Client: The target is the ferredoxin subunit of nitrite reductase and ring-hydroxylating dioxygenase from Acidobacteriota: MIVKLCDAKDLPAAGELKSFRGGKDFEICITPSQEGAGKLLAFDNRCPHQHAPLSAGHMDGCRVVCPYHAWSWDVTTGKSDNAADPDLPRYEVRQYGDEVFIQLPGSAG

My starting antibody Fv is: VH: QVQLVQSGAEVKKPGASVKLSCKASGFNKKKLLISWVRQAPGQGLEWMGEIQFSTGDTNYAQKFQGRVTITADTSTSTAYMELSSLRSEDTAVYYCARPVFKKSEKNPYEYALLFDSWGQGTLVTVSS VL: DIQMTQSPSSLSASVGDKVTITCHASQGISNQLAWYQQKPGKAPKPLIYAASNLASGVPSRFSGGGSGADYTLTISSLQPEDFATYYCQQSDSTLLTFGQGTKVEIK

Backbone model:
Amino acid sequence: MIVKLCDAKDLPAAGELKSFRGGKDFEICITPSQEGAGKLLAFDNRCPHQHAPLSAGHMDGCRVVCPYHAWSWDVTTGKSDNAADPDLPRYEVRQYGDEVFIQLPGSAG
Amino acid sequence: QVQLVQSGAEVKKPGASVKLSCKASGFNKKKLLISWVRQAPGQGLEWMGEIQFSTGDTNYAQKFQGRVTITADTSTSTAYMELSSLRSEDTAVYYCARPVFKKSEKNPYEYALLFDSWGQGTLVTVSS
Amino acid sequence: DIQMTQSPSSLSASVGDKVTITCHASQGISNQLAWYQQKPGKAPKPLIYAASNLASGVPSRFSGGGSGADYTLTISSLQPEDFATYYCQQSDSTLLTFGQGTKVEIK
Repeated sequence: MIVKLCDAKDLPAAGELKSFRGGKDFEICITPSQEGAGKLLAFDNRCPHQHAPLSAGHMDGCRVVCPYHAWSWDVTTGKSDNAADPDLPRYEVRQYGDEVFIQLPGSAG
Repeated sequence: QVQLVQSGAEVKKPGASVKLSCKASGFNKKKLLISWVRQAPGQGLEWMGEIQFSTGDTNYAQKFQGRVTITADTSTSTAYMELSSLRSEDTAVYYCARPVFKKSEKNPYEYALLFDSWGQGTLVTVSS
Repeated sequence: DIQMTQSPSSLSASVGDKVTITCHASQGISNQLAWYQQKPGKAPKPLIYAASNLASGVPSRFSGGGSGADYTLTISSLQPEDFATYYCQQSDSTLLTFGQGTKVEIK
């Protein structure tokens, strides 16, 4: 499904993390990439380990670091630093004028 | 009202490049996302890629990754599509098209995409 | 990529017939489906968005249905101006894809 995530003016600075509600069932962490043109990167705000809010963590290069246990995921691939760990769900985003749209899995319907 | 006007027909030899233009007018300047879609003679529609004017962000179909470059000049409201290393299979009509995001009537947060405006098409012929 | 397969590839029908075209996606697409009509030498024209919503100016004889991975376009009573090629298109991925088209011809 296509969901309006936020207004573009509310986006964080490159390398910063901010969460937004994605429709009814999702909380999305978003960060502009520190490299290139600052392409938007979006992923589940719940740490795959124990659901800590990733937006309360920090970026280390292309990796988001969980605030509670310092586990990390590559936000460009969704892969953990431990191959046996669950992947971080990632989502495609587009800016359209002053609005940011995200592609989310469909609800039952 | 949005109007998309494309550059004229091109005849190219294999191995050359082609750069097509698509000028948008009458649109909301903040909401301009342009796709390129081609159609070989007697064949279906094939999406090639898109550009967001305000950010310069592009997405390309995997088939065209490495051969297609889509750019925009925001001052003239013009998108460009360049296709390199042309082959006879690239003979097609090339369209530019603008999507809109239509708000869902079922809930306050869902949208749907629709290509509501299309250019007239540009024929590119690749022949020896 | 999400593959879109239309059925049938072509059909012949008479004015007044009910016509149904199907579109199958390689995965569920959450009603992120549009339909387009194209006549020879013309750009495509929007018909339906979000699987079932008529685009502006589209006659009520057109309707869309389906869900998940399987969708339909129905023309309740075929008119002479409806002889054209019809395409479905998914937008559940930012990598958009079209069906191969269905040609509706005069019988």

Where does it sit?

Consultant: Across target strands carrying M1, I2, K4, R94, Y96, F101 and Q103, and the adjoining loops. Antibody residues are marked VH or VL and numbered sequentially along each chain; unmarked residues are the target's. Every structure and effect on binding here comes from computation, not experiment.

Client: VH Y111 lies against I2, K4 and F101, with a backbone hydrogen bond to I2. Verdict on VH Y111→F?

Consultant: Predicted neutral. Phenylalanine keeps those contacts, so the hydroxyl seems dispensable. The tyrosine stays.

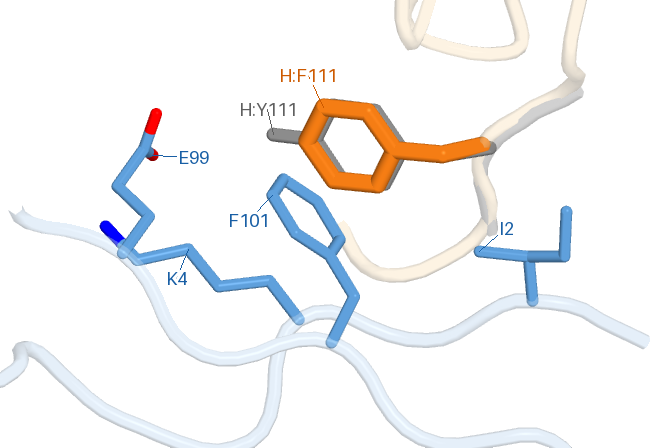
VH Y111→F beside I2, K4 and F101, with the old side chain gray, the new one orange and target residues blue. Dashes in these pictures mark polar contacts in a single prediction; the text goes by what most predictions agree on, which may be fewer bonds.

Client: VH F101 contacts R94, Y96 and the target's F101; VL S93 grazes Q103. Is VH F101→I with VL S93→T expected to enhance or reduce affinity?

Consultant: Expected to reduce it. Threonine still grazes Q103, isoleucine loses R94, and VH Y109 loses several contacts. That loosening may matter, but neither replacement can be singled out.

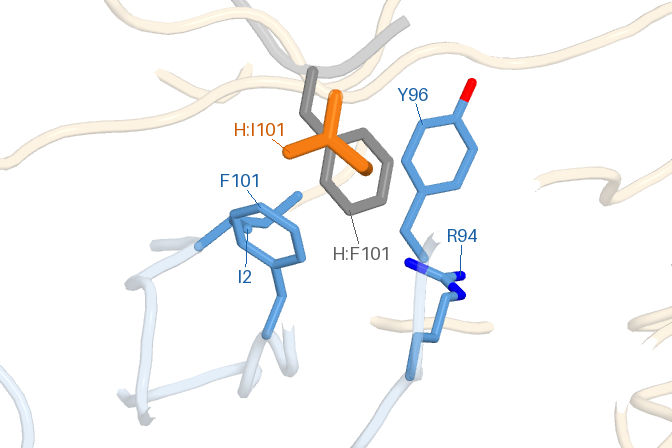
VH F101→I near R94, Y96 and F101.

Client: VH K30 bonds to G97, backbone to backbone, and VH E50 forms a salt bridge with R94. Would dropping the variant with VH K30→R and VH E50→D mean missing a better binder?

Consultant: No, drop it; predicted binding declines. Aspartate keeps the bridge, but arginine only brushes G97. The lost backbone bond may contribute, although VL T94 gains hydrogen bonds to E92.

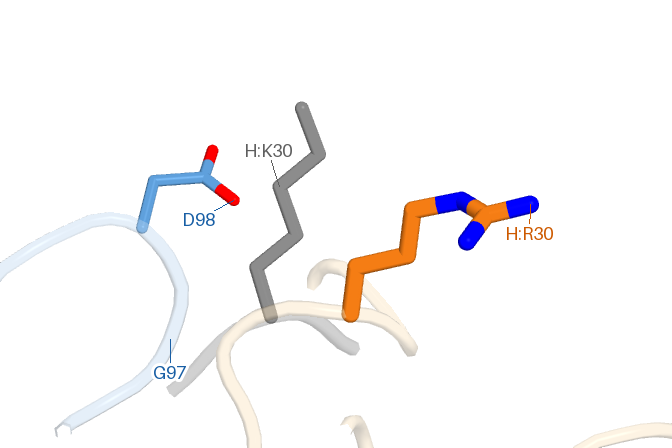
VH K30→R near G97 and D98.

Client: VL T94 touches E92, R94 and Q103. Verdict on VL T94→F together with VH F101→P, at the position contacting R94, Y96 and F101?

Consultant: Predicted beneficial, making this the best design so far. The new phenylalanine spreads across I2, E92 through R94, Y96 and F101 through Q103, while proline keeps Y96 and F101. The pose shifts, and VH K31 takes over the G97 bond and pairs with D98. Covering that partly hydrophobic surface plausibly helps, though the replacements share the credit.

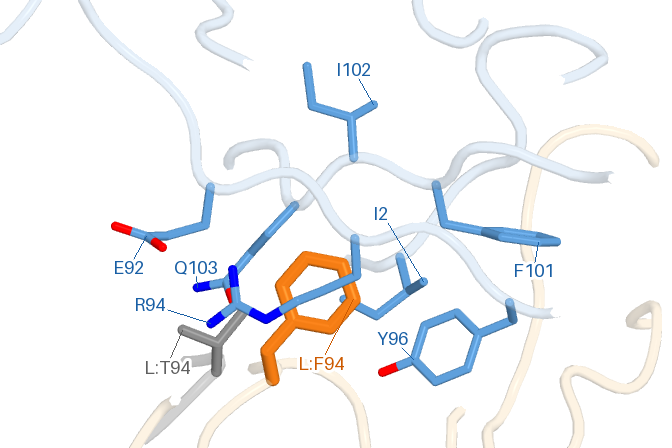
VL T94→F among I2, R94, Y96, F101 and Q103.

Client: In that design, VH Y109 rests on G23 and K24. Is VH Y109→D expected to raise or lower affinity?

Consultant: Expected to raise it, so it joins the best design so far. Aspartate merely skims V3, and VH L33 gains contact with R94. These contacts don't really explain the gain.

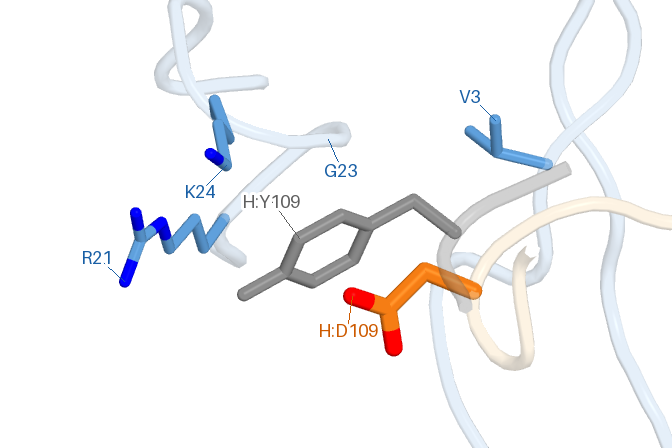
VH Y109→D near V3, G23 and K24.

Client: VL Q32 touches M1 and I2 and hydrogen-bonds to the I2 backbone. I'm tempted to skip VL Q32→L. Would I miss a better binder?

Consultant: No, modelled binding weakens. Leucine retains only M1. The exposed strand edge probably needs a polar partner, which leucine cannot supply.

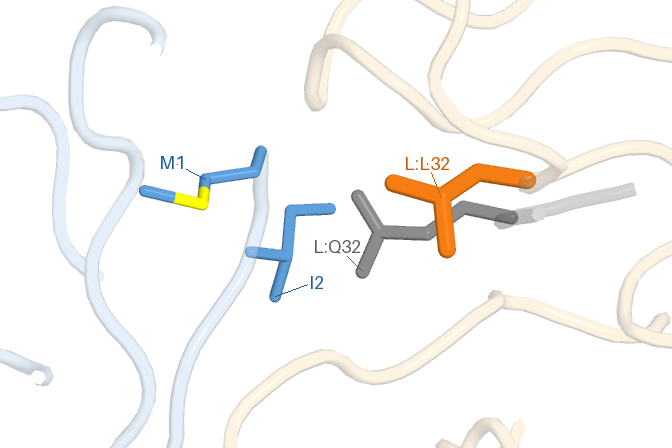
VL Q32→L beside M1 and I2.

Client: VH L113 sits against I2 and Y96. Verdict on VH L113→E?

Consultant: Predicted to be strongly detrimental. No reliable pose emerges, so the new contacts are unknown. A charge is presumably costly against those hydrophobic side chains.

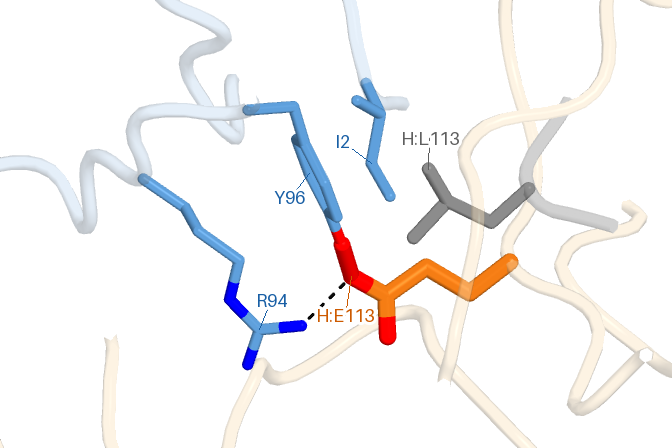
VH L113→E near I2, R94 and Y96.

Client: VL D92 hydrogen-bonds to the M1 backbone through both its backbone and side chain. Should VL D92→M enhance or reduce affinity?

Consultant: Expected to do neither. Methionine trades those bonds for packing against M1, perhaps an even exchange, and VH E110 loses M1. Aspartate stays for this comparison's lack of a gain.

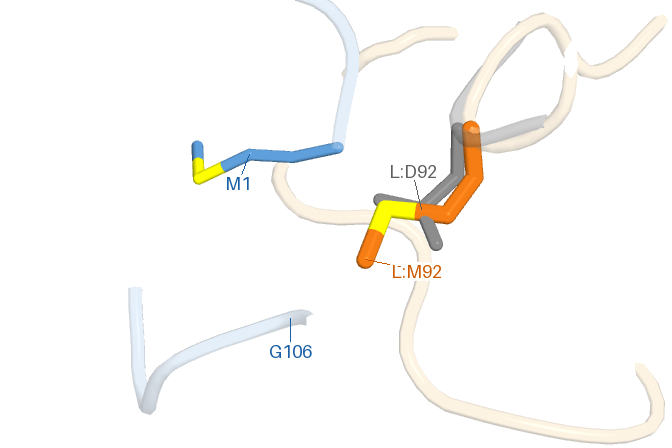
VL D92→M near M1 and G106.

Client: VH L33 contacts R94 and Y96, while VL S93 skims I2 and Q103. Would omitting VH L33→F with VL S93→T cost me a better binder?

Consultant: No, predicted binding falls. Phenylalanine keeps both partners and threonine settles against Q103, but VH K31 loses its G97 bond, VH D57 its salt bridge with K39, and VH P99 its contact with Y96. The larger ring may displace its neighbours, though its effect isn't isolated.

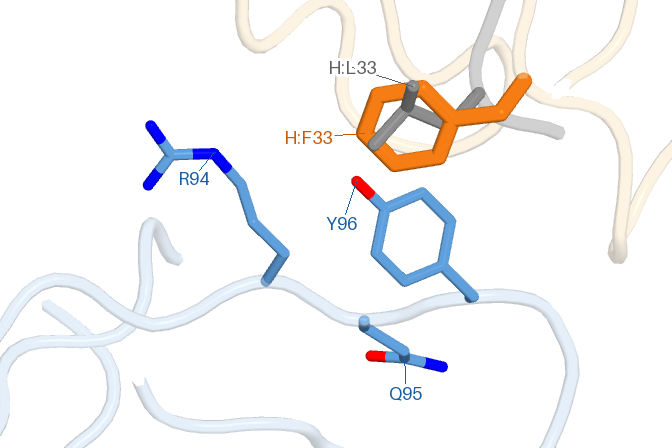
VH L33→F beside R94, Q95 and Y96.

Client: Verdict on combining VL Q32→L and VL D92→Y, where the existing residues bond to the backbones of I2 and M1, respectively?

Consultant: Predicted detrimental. Tyrosine lies against M1 and hydrogen-bonds to the G106 backbone, but leucine again forfeits I2. Since leucine hurts alone, it may account for the decline.

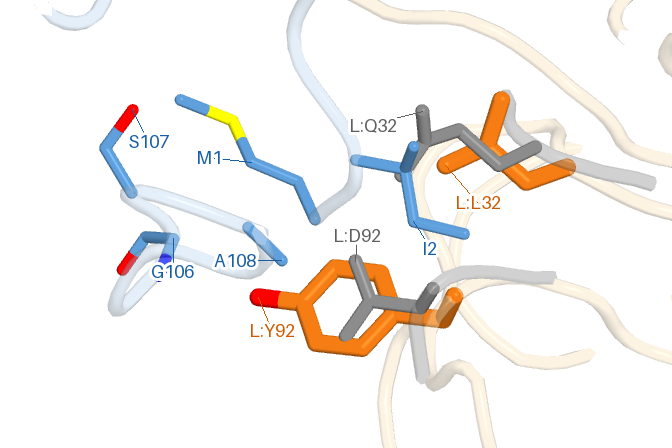
VL D92→Y and VL Q32→L near M1, I2 and G106.

Client: VH Q52 grazes Q95, and VH E110 touches M1. Is VH Q52→Y with VH E110→M expected to strengthen or weaken binding?

Consultant: Expected to weaken it. Tyrosine packs against and hydrogen-bonds to Q95, and methionine keeps M1. However, VH D57 loses its K39 bridge and VH L33 loses R94, which may outweigh the local gain.

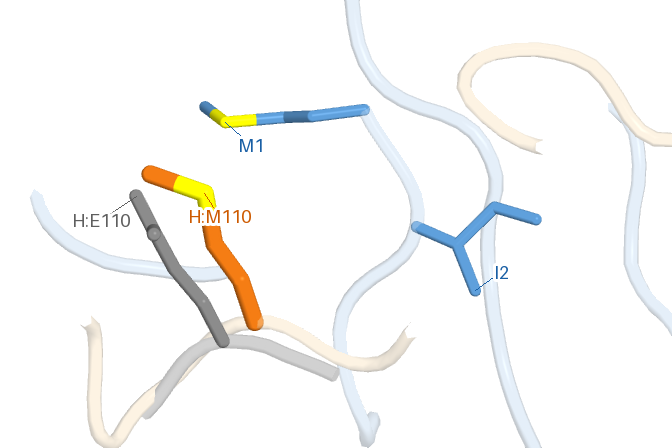
VH E110→M beside M1 and I2.

Client: What about VL D92→Y alone, replacing the aspartate bonded to M1? If I drop it, do I miss a better binder?

Consultant: Yes, keep it; it's predicted to bind better and becomes the best design so far. The ring lies on M1 and the hydroxyl reaches the G106 backbone. Methionine offers packing without that bond and is neutral, so the combination probably matters. This also implicates VL Q32→L in the earlier pair.

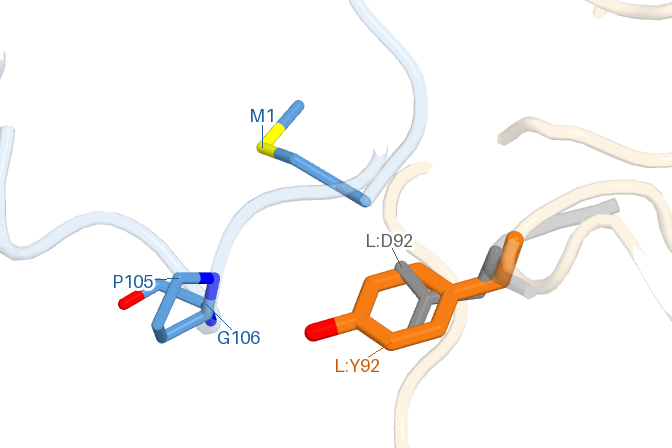
VL D92→Y near M1, P105 and G106.

Client: VH P99 rests against Y96. Verdict on VH P99→V?

Consultant: Predicted detrimental. Valine makes no lasting target contact. VH E50 and VH Q52 pick up Y96, but contacts with G97, A37 and K39 are lost. Proline's rigidity may hold CDR-H3 in a useful shape.

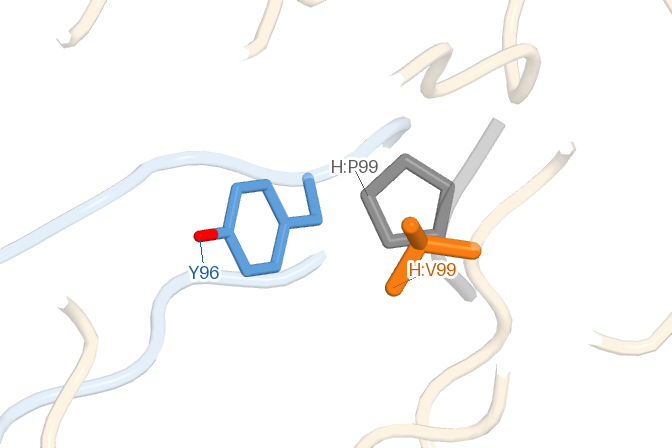
VH P99→V beside Y96.

Client: VH E50 pairs with R94, and VL Y92 engages M1 and G106. Is VH E50→R with VL Y92→F expected to enhance or reduce affinity?

Consultant: Expected to reduce it sharply. Arginine puts a positive charge beside R94, while phenylalanine touches M1 and G106 without the hydrogen bond. Repulsion is a likely cause, but the two effects aren't separated.

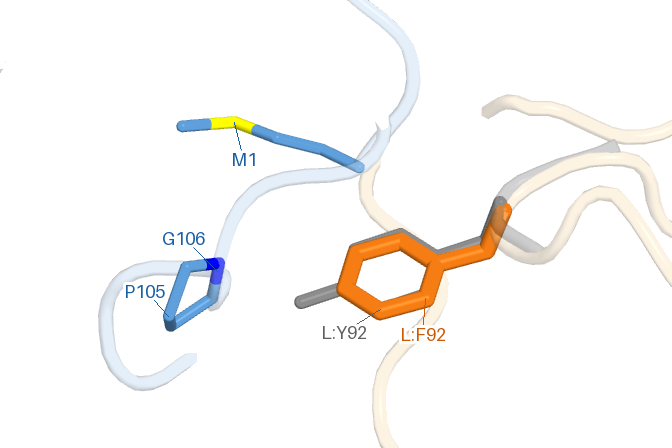
VL Y92→F near M1, P105 and G106.

Client: VL S93 only brushes I2 and Q103. Would leaving out VL S93→M mean missing a better binder?

Consultant: No, predicted binding is about the same, so serine stays. Methionine leans on Q103, but extra contact with that polar side chain apparently adds little.

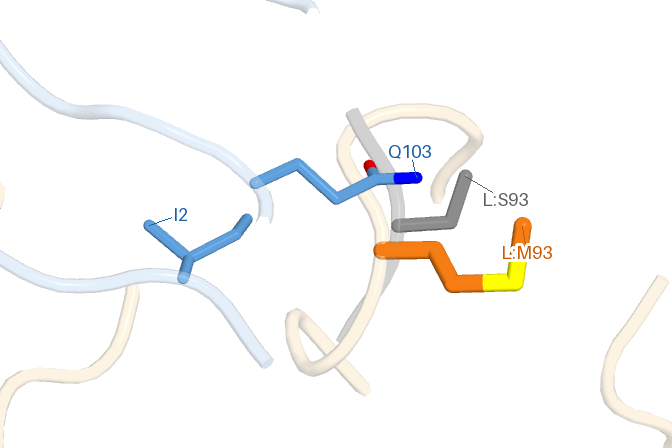
VL S93→M near I2 and Q103.

Client: VH L113 covers I2 and Y96; VL Y92 spans M1 and G106. Verdict on VH L113→S with VL Y92→L?

Consultant: Strongly detrimental, by prediction. Serine has no stable target contact, and leucine keeps M1 but loses G106. The K39 bridge and the VL Q32 bond to I2 also go. Losing hydrophobic cover would fit the glutamate result at VH 113, though either replacement could contribute.

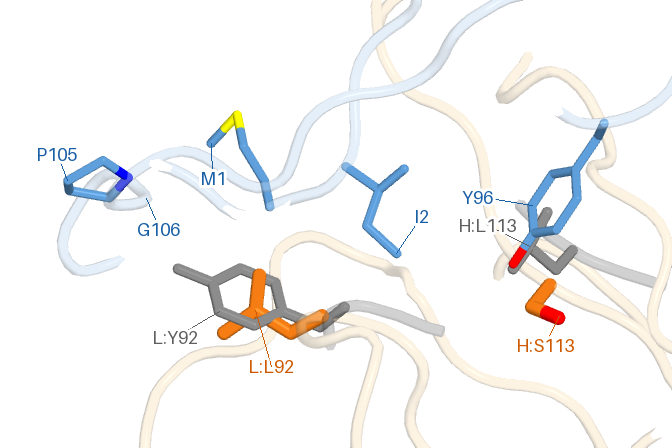
VH L113→S and VL Y92→L near M1, I2, Y96 and G106.

Client: VL F94 covers the patch around I2, R94, Y96 and F101. Is VL F94→Y expected to raise or lower affinity?

Consultant: Expected to lower it greatly. Tyrosine hydrogen-bonds to the F101 backbone but no longer packs against V93, F101 or I102, and VL Q32 loses its I2 bond. The site seems too snug to take a hydroxyl without unseating the ring.

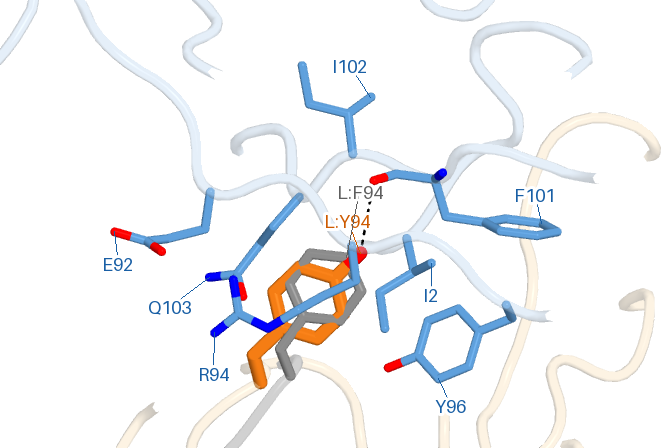
VL F94→Y among I2, R94, Y96, F101 and I102.

Client: Which design comes out best overall?

Consultant: The one carrying VH F101→P, VH Y109→D, VL D92→Y and VL T94→F. It has a confidently modelled interface and is predicted to bind far better than the start.

Its sequence is: VH: QVQLVQSGAEVKKPGASVKLSCKASGFNKKKLLISWVRQAPGQGLEWMGEIQFSTGDTNYAQKFQGRVTITADTSTSTAYMELSSLRSEDTAVYYCARPVPKKSEKNPDEYALLFDSWGQGTLVTVSS VL: DIQMTQSPSSLSASVGDKVTITCHASQGISNQLAWYQQKPGKAPKPLIYAASNLASGVPSRFSGGGSGADYTLTISSLQPEDFATYYCQQSYSFLLTFGQGTKVEIK

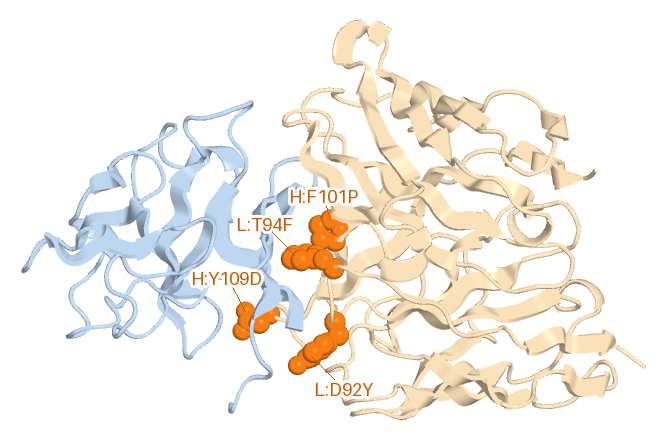
The final complex, with the target pale blue, the binder pale orange and side chains differing from the start as orange spheres.

Client: So what does this target want from a binder?

Consultant: The predictions favor a hydrophobic centre over I2, Y96 and F101: phenylalanine at VL 94, leucine at VH 113, prolines at VH 99 and VH 101, and either tyrosine or phenylalanine at VH 111.

Around it, they favor polar partners for exposed backbone, with VL Q32 bonding to I2 and VL Y92 reaching G106 while covering M1. Charges are matched in the best model: VH E50 with R94, VH D57 with K39, and VH K31 with D98. Aspartate is preferred to tyrosine at VH 109, for unclear reasons.

They argue against a hydroxyl on the VL 94 ring, leucine at VL 32, valine at VH 99 and a charge at VH 113. Less certainly, since the evidence comes from paired replacements, they disfavor serine at VH 113 and a positive charge facing R94. An added contact or hydrogen bond is no guarantee of improvement, especially when neighbouring contacts are lost.